The target is a nucleoside deaminase from Acidimicrobiia.

Target sequence: MSELSALDKRLLQMAIKVAERSVANGNLPFGALLADPEGNVLLEAENSDITGKSPLNHAEINLMRMAVESLAPEQITRATLYTSCEPCAMCAGAMYWGGINRMVYGMSEHHLLQYTGAHKLNPTMKGVGCRIVLHSGERTIEVSGPHLAEESSEIHRHYWLNH

Starting minibinder sequence: MNYSAKAQEAVRLLRRAFAAESDKEFLARYAEVQEHMEGMTPGDLRDARELVAEVEDPDERDEMHSVLMAVAAENPNLREEYDSYFQ

Here is the predicted structure of the unmutated complex.
Amino acid sequence: MSELSALDKRLLQMAIKVAERSVANGNLPFGALLADPEGNVLLEAENSDITGKSPLNHAEINLMRMAVESLAPEQITRATLYTSCEPCAMCAGAMYWGGINRMVYGMSEHHLLQYTGAHKLNPTMKGVGCRIVLHSGERTIEVSGPHLAEESSEIHRHYWLNH
Amino acid sequence: MNYSAKAQEAVRLLRRAFAAESDKEFLARYAEVQEHMEGMTPGDLRDARELVAEVEDPDERDEMHSVLMAVAAENPNLREEYDSYFQ
Repeated sequence: MSELSALDKRLLQMAIKVAERSVANGNLPFGALLADPEGNVLLEAENSDITGKSPLNHAEINLMRMAVESLAPEQITRATLYTSCEPCAMCAGAMYWGGINRMVYGMSEHHLLQYTGAHKLNPTMKGVGCRIVLHSGERTIEVSGPHLAEESSEIHRHYWLNH
Repeated sequence: MNYSAKAQEAVRLLRRAFAAESDKEFLARYAEVQEHMEGMTPGDLRDARELVAEVEDPDERDEMHSVLMAVAAENPNLREEYDSYFQ
């Protein structure tokens, strides 16, 4: 796994802050953003499962929905998606269909599971990692992660015990 | 501190997978991890997990743990041990 560039590190740290904002807004601790190759943030998204009353409202789903509705396809294909935690298979599928060619993630899903266990708000999918989904088609997506695992995990250490 | 030979080999194969320079190479090395772990016992998984936990760099540790456990989750021989780690 290559070293994380300074640009990727800053943008991933911003996604972690979006995850903090998600909790402050009453939702699960997940955040994501799209940035162009120069590092300009195009869109940010929080989890909205609780406030939106839908288990589908993951940060990455919200982000990709906004992206396909508001950005030109070329903007999406050139962008990088940064997300605070490894996306599940549903979110990986949305990235594939939405046209993302590169993504960077924080802590892994199995790291997350150490905090959540069988928690009702995080019913994890067994053994299907995002790379399996993203590398199954003829178009492959560059996947970089996990990165900043300890920084990304900080909000999770307390969130799942208190909720 | 006498980790099983199969656990040590699993960790070696994991490091090799993450040294891959392409997605194709990574997937091939991932398959080698899968094949090796078909022959592991619950005790081997425990040893491998302990070896991974000793990795100093937290991102490398998270990376290796992620693949080790994803493969274990799909292996019937290891599934009960896998489940025990998520209490």

All structures and changes in binding described here were predicted by computation, and none was checked by measurement.

## Trial 1: D23->L

The binder's D23, in helix 2, rested against the target's H135. The substitution D23->L was predicted to diminish binding sharply, and the variant could not be placed reliably on the target. Leucine is close to aspartate in size, so the loss suggests that this site needs a polar or negatively charged group.

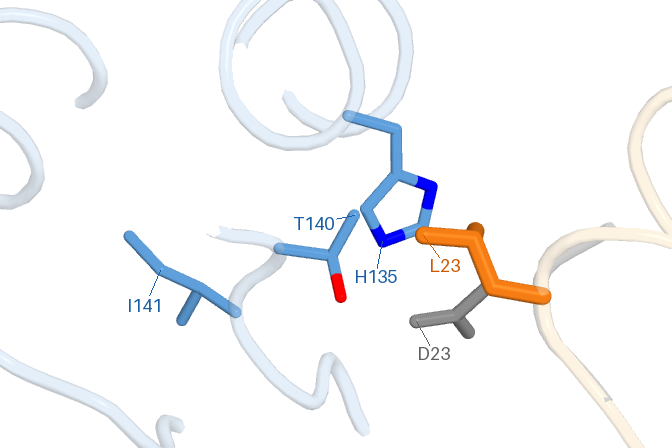
D23->L overlaid on the earlier pose near target H135, T140 and I141, with the old side chain gray, the new one orange and target residues blue. In every panel, a dashed line is a polar contact in that particular model; the text counts only contacts that most of the models share.

## Trial 2: F26->L

F26->L replaced a helix 2 ring that lay against the target's R131. The modelled interaction became much weaker, with no dependable binding geometry. An aromatic face can stack on arginine's flat, positively charged end, an interaction that leucine probably could not replace.

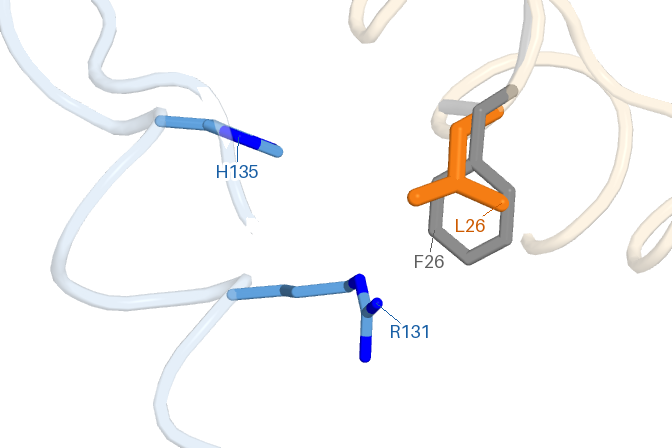
F26->L overlaid on the earlier pose, with target R131 and H135.

## Trial 3: R61->K and E63->K

Both substitutions fell in helix 4, where R61 grazed the target's E150 and E63 contacted its M1 and P146. The predicted effect was strongly negative, leaving no trustworthy arrangement of the complex. Reversing the charge at position 63 was the more drastic chemical change, but neither substitution was tested alone.

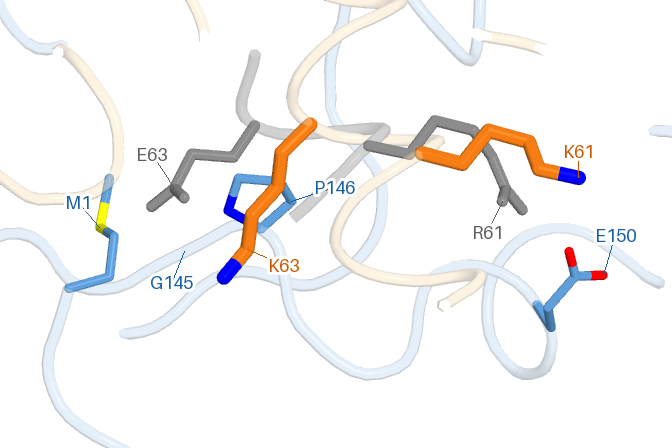
R61->K and E63->K, with target M1, G145, P146 and E150.

## Trial 4: D59->N and F86->M

D59, in helix 4, touched the target's H147 and hydrogen-bonded to the backbone of its L148 and A149. F86, in a binder loop, leaned on target H110 and L113. With D59->N and F86->M, predicted affinity was far lower and the binder's position uncertain. Backbone NH groups may hold a neutral amide less well than a carboxylate, though losing the F86 ring could also have mattered.

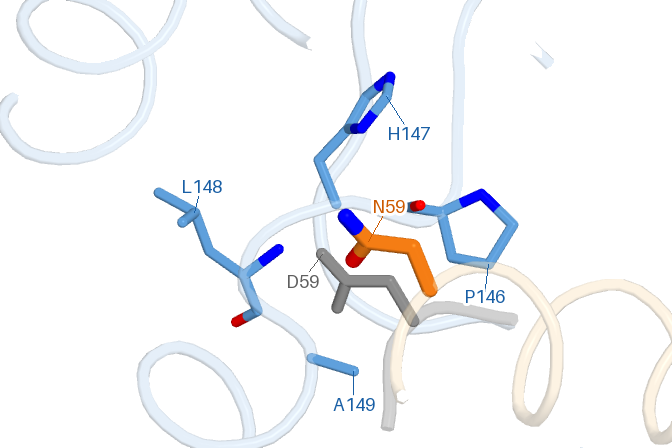
D59->N overlaid on the earlier pose, with target P146, H147, L148 and A149.

## Trial 5: P58->K and A73->I

In helix 4, P58 sat against the target's E150, while A73 had no lasting target contact. P58->K and A73->I were predicted to destabilize the complex greatly, and no clear placement emerged. The contacts do not explain this, since a lysine near a glutamate might have been favorable.

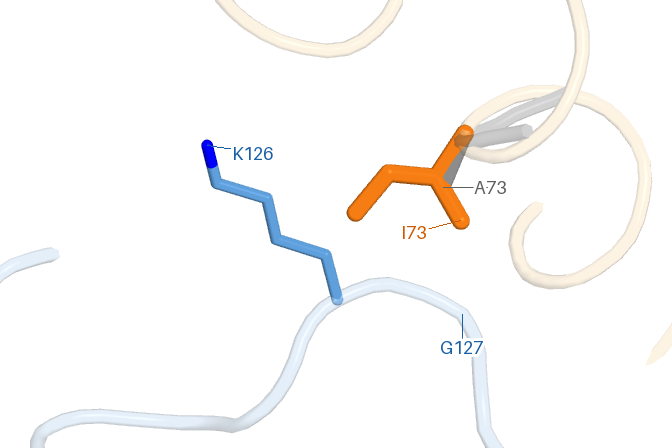
A73->I overlaid on the earlier pose, with target K126 and G127.

## Trial 6: F26->W and H65->Y

F26->W enlarged the ring beside the target's R131. H65->Y replaced a helix 4 histidine that contacted target H110 and Q114 and hydrogen-bonded to the latter. The pair was predicted to boost binding, and this variant replaced the starting sequence as the best design so far.

W26 still lay against R131, and Y65 against H110 and Q114, although the hydrogen bond was gone. Larger aromatic surfaces may have covered these partners better, but the gain cannot be assigned to either substitution.

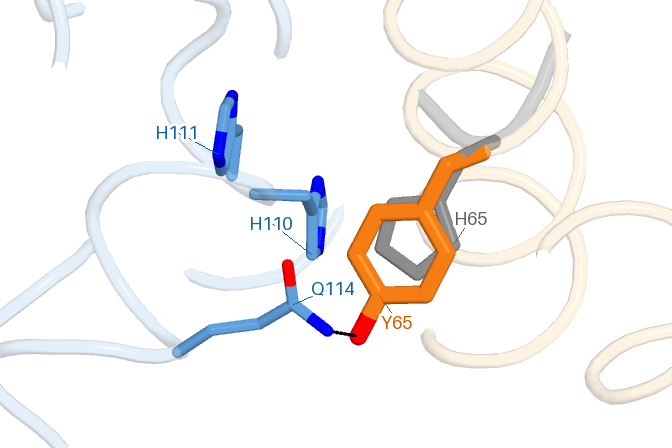
H65->Y, with target H110, H111 and Q114.

## Trial 7: S66->F

The small S66, in helix 4, only brushed the target's E86, S108 and H110. After S66->F, the modelled interaction was far weaker than in the best design so far, and no reliable complex formed. A bulky, nonpolar ring probably crowded this polar site while offering it no hydrogen bonds.

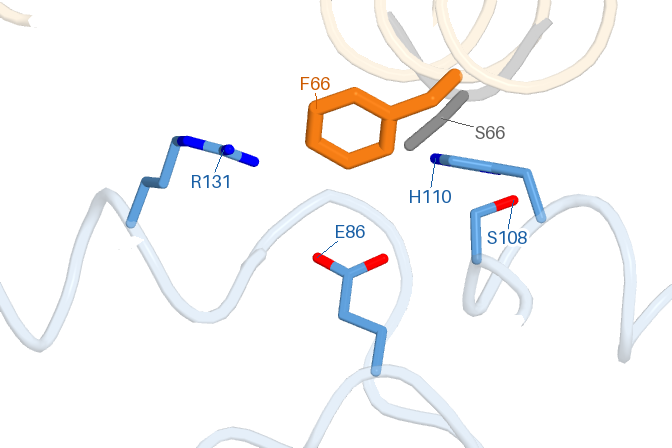
S66->F, with target E86, S108, H110 and R131.

## Trial 8: D59->R and M69->L

D59->R changed the aspartate bonded to the target's L148 and A149 backbone, and M69->L changed a helix 4 residue touching target H110. Predicted affinity fell steeply, with no well-defined docking. A long, positive arginine would be a poor match for backbone NH groups, although M69->L may have shared responsibility.

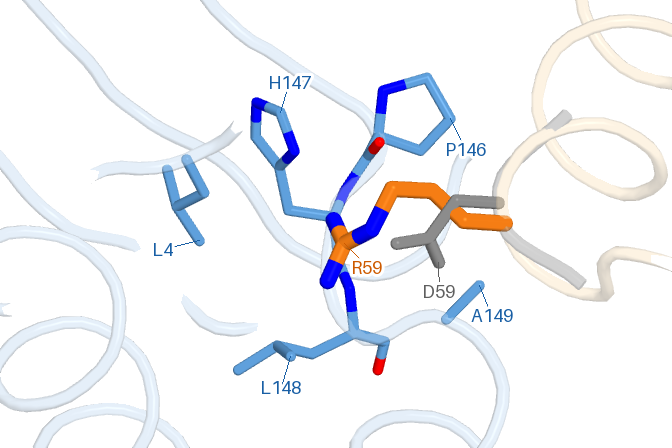
D59->R overlaid on the earlier pose, with target L4 and P146 through A149.

## Trial 9: D59->S and E63->L

In the best design so far, D59 held the target loop from H147 to A149, and E63 met the adjacent P146. D59->S and E63->L had a large negative predicted effect, and the binder's placement was unresolved. Serine may have been too short to reach the backbone, but the pair also removed both negative charges, so the cause remained ambiguous.

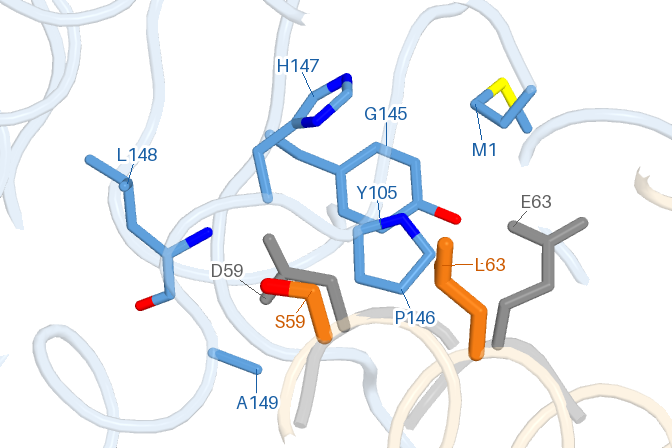
D59->S and E63->L overlaid on the earlier pose, with target M1, Y105 and G145 through A149.

## Trial 10: F18->Y and D59->E

F18, in helix 1, lay against the target's M1, and their backbones were hydrogen-bonded. F18->Y added a hydroxyl there, while D59->E lengthened the side chain bonded to target L148 and A149. Together they were predicted to diminish binding severely, giving no credible geometry. Glutamate kept the charge, which hints that reach matters at position 59, unless the tyrosine caused the loss.

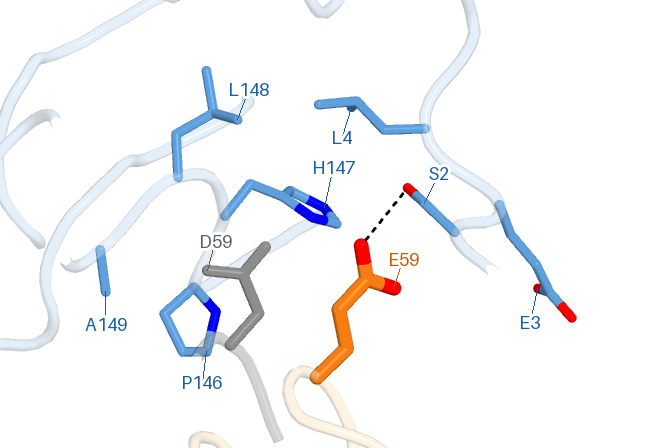
D59->E, with target S2 through L4 and P146 through A149.

## Trial 11: W26->F and Y65->S

W26->F restored the original ring beside the target's R131, and Y65->S removed the ring lying on target H110 and Q114. The modelled interaction weakened greatly, and the binder had no settled position. Because the starting design had docked with F26, serine at position 65 was the likelier cause. It probably lacked the contact surface that histidine and tyrosine both supplied.

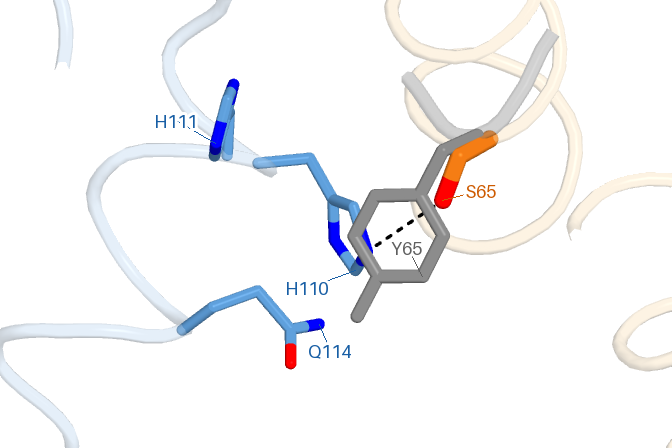
Y65->S, with target H110, H111 and Q114.

## Trial 12: S66->N

S66->N put an amide in place of the serine that lightly touched the target's E86, S108 and H110. It was predicted to stabilize the complex greatly, and N66 joined W26 and Y65 in the best design so far.

N66 hydrogen-bonded to target E86 and H110, including the H110 backbone, and nestled against S108 and H110. Elsewhere, the binder's D23 gained contact with target V143. Asparagine apparently reached polar partners that serine could not, without the nonpolar bulk of phenylalanine.

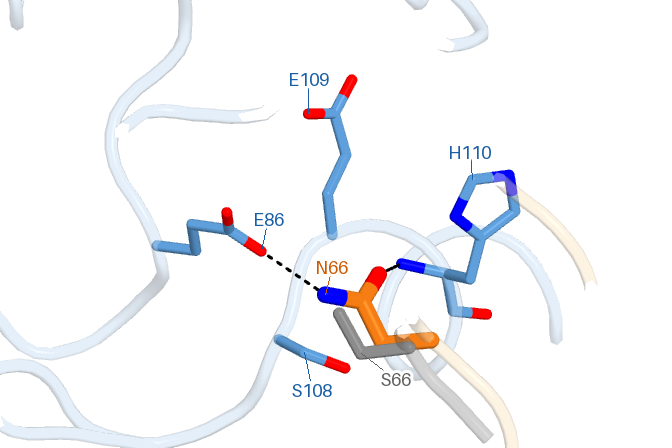
S66->N, with target E86, S108, E109 and H110.

## Trial 13: L27->S and D59->L

L27->S shortened a helix 2 residue resting on the target's H135, and D59->L replaced the aspartate at the target's H147 to A149 loop. Predicted affinity was much lower, and no convincing complex emerged. Leucine's side chain cannot form hydrogen bonds, and serine offers little packing surface, so either substitution could have been costly.

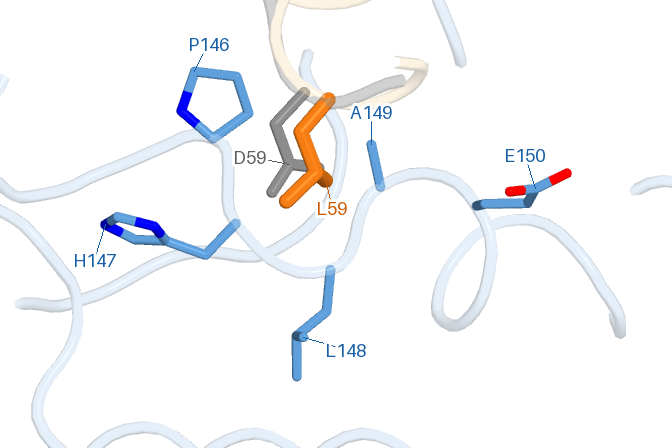
D59->L overlaid on the earlier pose, with target P146 through E150.

## Trial 14: E21->D and Y82->E

E21, in a binder loop, made only glancing contact with the target's M1. Y82, in helix 5, hydrogen-bonded to target H110 and pressed against H110 and K126. The predicted effect of E21->D with Y82->E was negative, and neither was kept.

Neither new residue held a steady target contact. The binder's E74 also lost touch with target G127, as did its F86 with target H110 and L113. This pattern suggests that the tyrosine helped seat the surrounding region, although it was not tested separately.

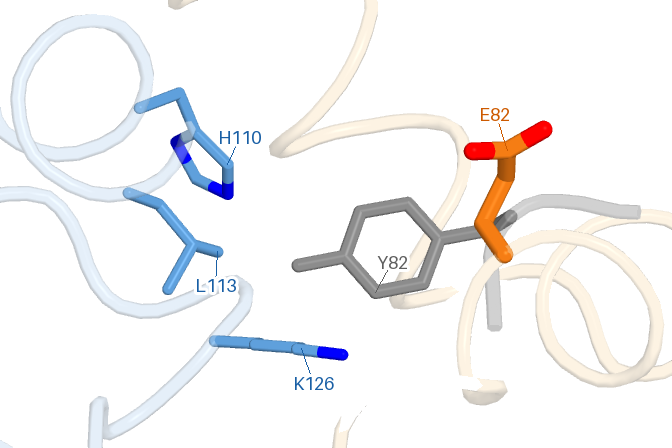
Y82->E, with target H110, L113 and K126.

## Trial 15: A17->V and F18->A

In helix 1, A17 had no persistent target contact, while F18 met the target's M1 through packing and a backbone hydrogen bond. With A17->V and F18->A, the modelled interaction grew stronger, and both were carried forward.

V17 remained without a steady contact, and A18 kept the backbone bond but lost the packing. The ring thus appeared dispensable, but the contacts do not account for the gain.

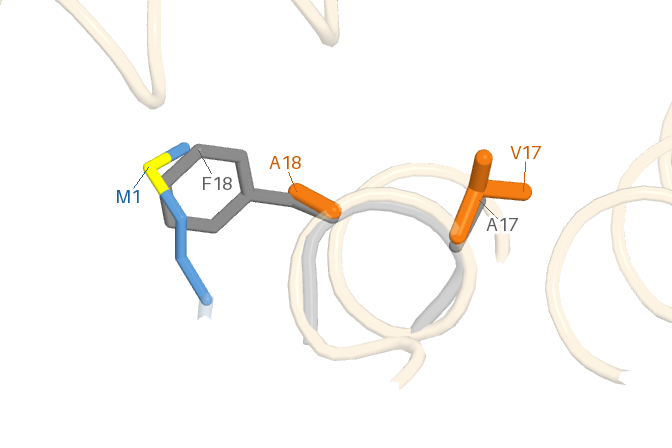
A17->V and F18->A, with target M1.

## The final design

The best design overall came from trial 15 and carried A17->V, F18->A, F26->W, H65->Y and S66->N. Its predicted affinity was far higher than that of the starting design, and its interface was modelled with confidence.

Final sequence: MNYSAKAQEAVRLLRRVAAAESDKEWLARYAEVQEHMEGMTPGDLRDARELVAEVEDPDERDEMYNVLMAVAAENPNLREEYDSYFQ

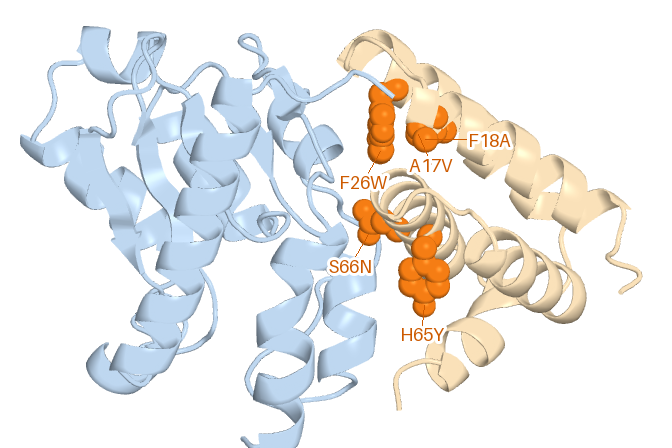
The whole final complex, with the target pale blue, the binder pale orange and side chains that differ from the start as orange spheres.

## What this target wants from a binder

The predictions favor an interface centered on binder helix 4. The clearest preference is for asparagine at position 66, a compact polar side chain that bonds to target E86 and H110. Aspartate suits position 59, against the backbone of target L148 and A149. Every variant that replaced it fared far worse, though each carried a second substitution. The binder's D62, never varied, adds hydrogen bonds to target S108 and H111, and an aromatic residue at position 65 covers target H110 and Q114.

On helix 2, the predictions favor an aromatic ring at position 26 against target R131, and aspartate at position 23, which in the final model formed a salt bridge with R131 and hydrogen bonds to target H135 and the V143 backbone. Paired trials give more tentative support for keeping the binder's L27 beside target H135, and its M69, Y82 and F86 around target H110. Position 18 appears to need only its backbone.

The predictions argue against leucine at binder positions 23 or 26 and a bulky nonpolar ring at 66. With less certainty, they also discourage a very small side chain at 65, an acid at 82, and any change in the length or charge of D59.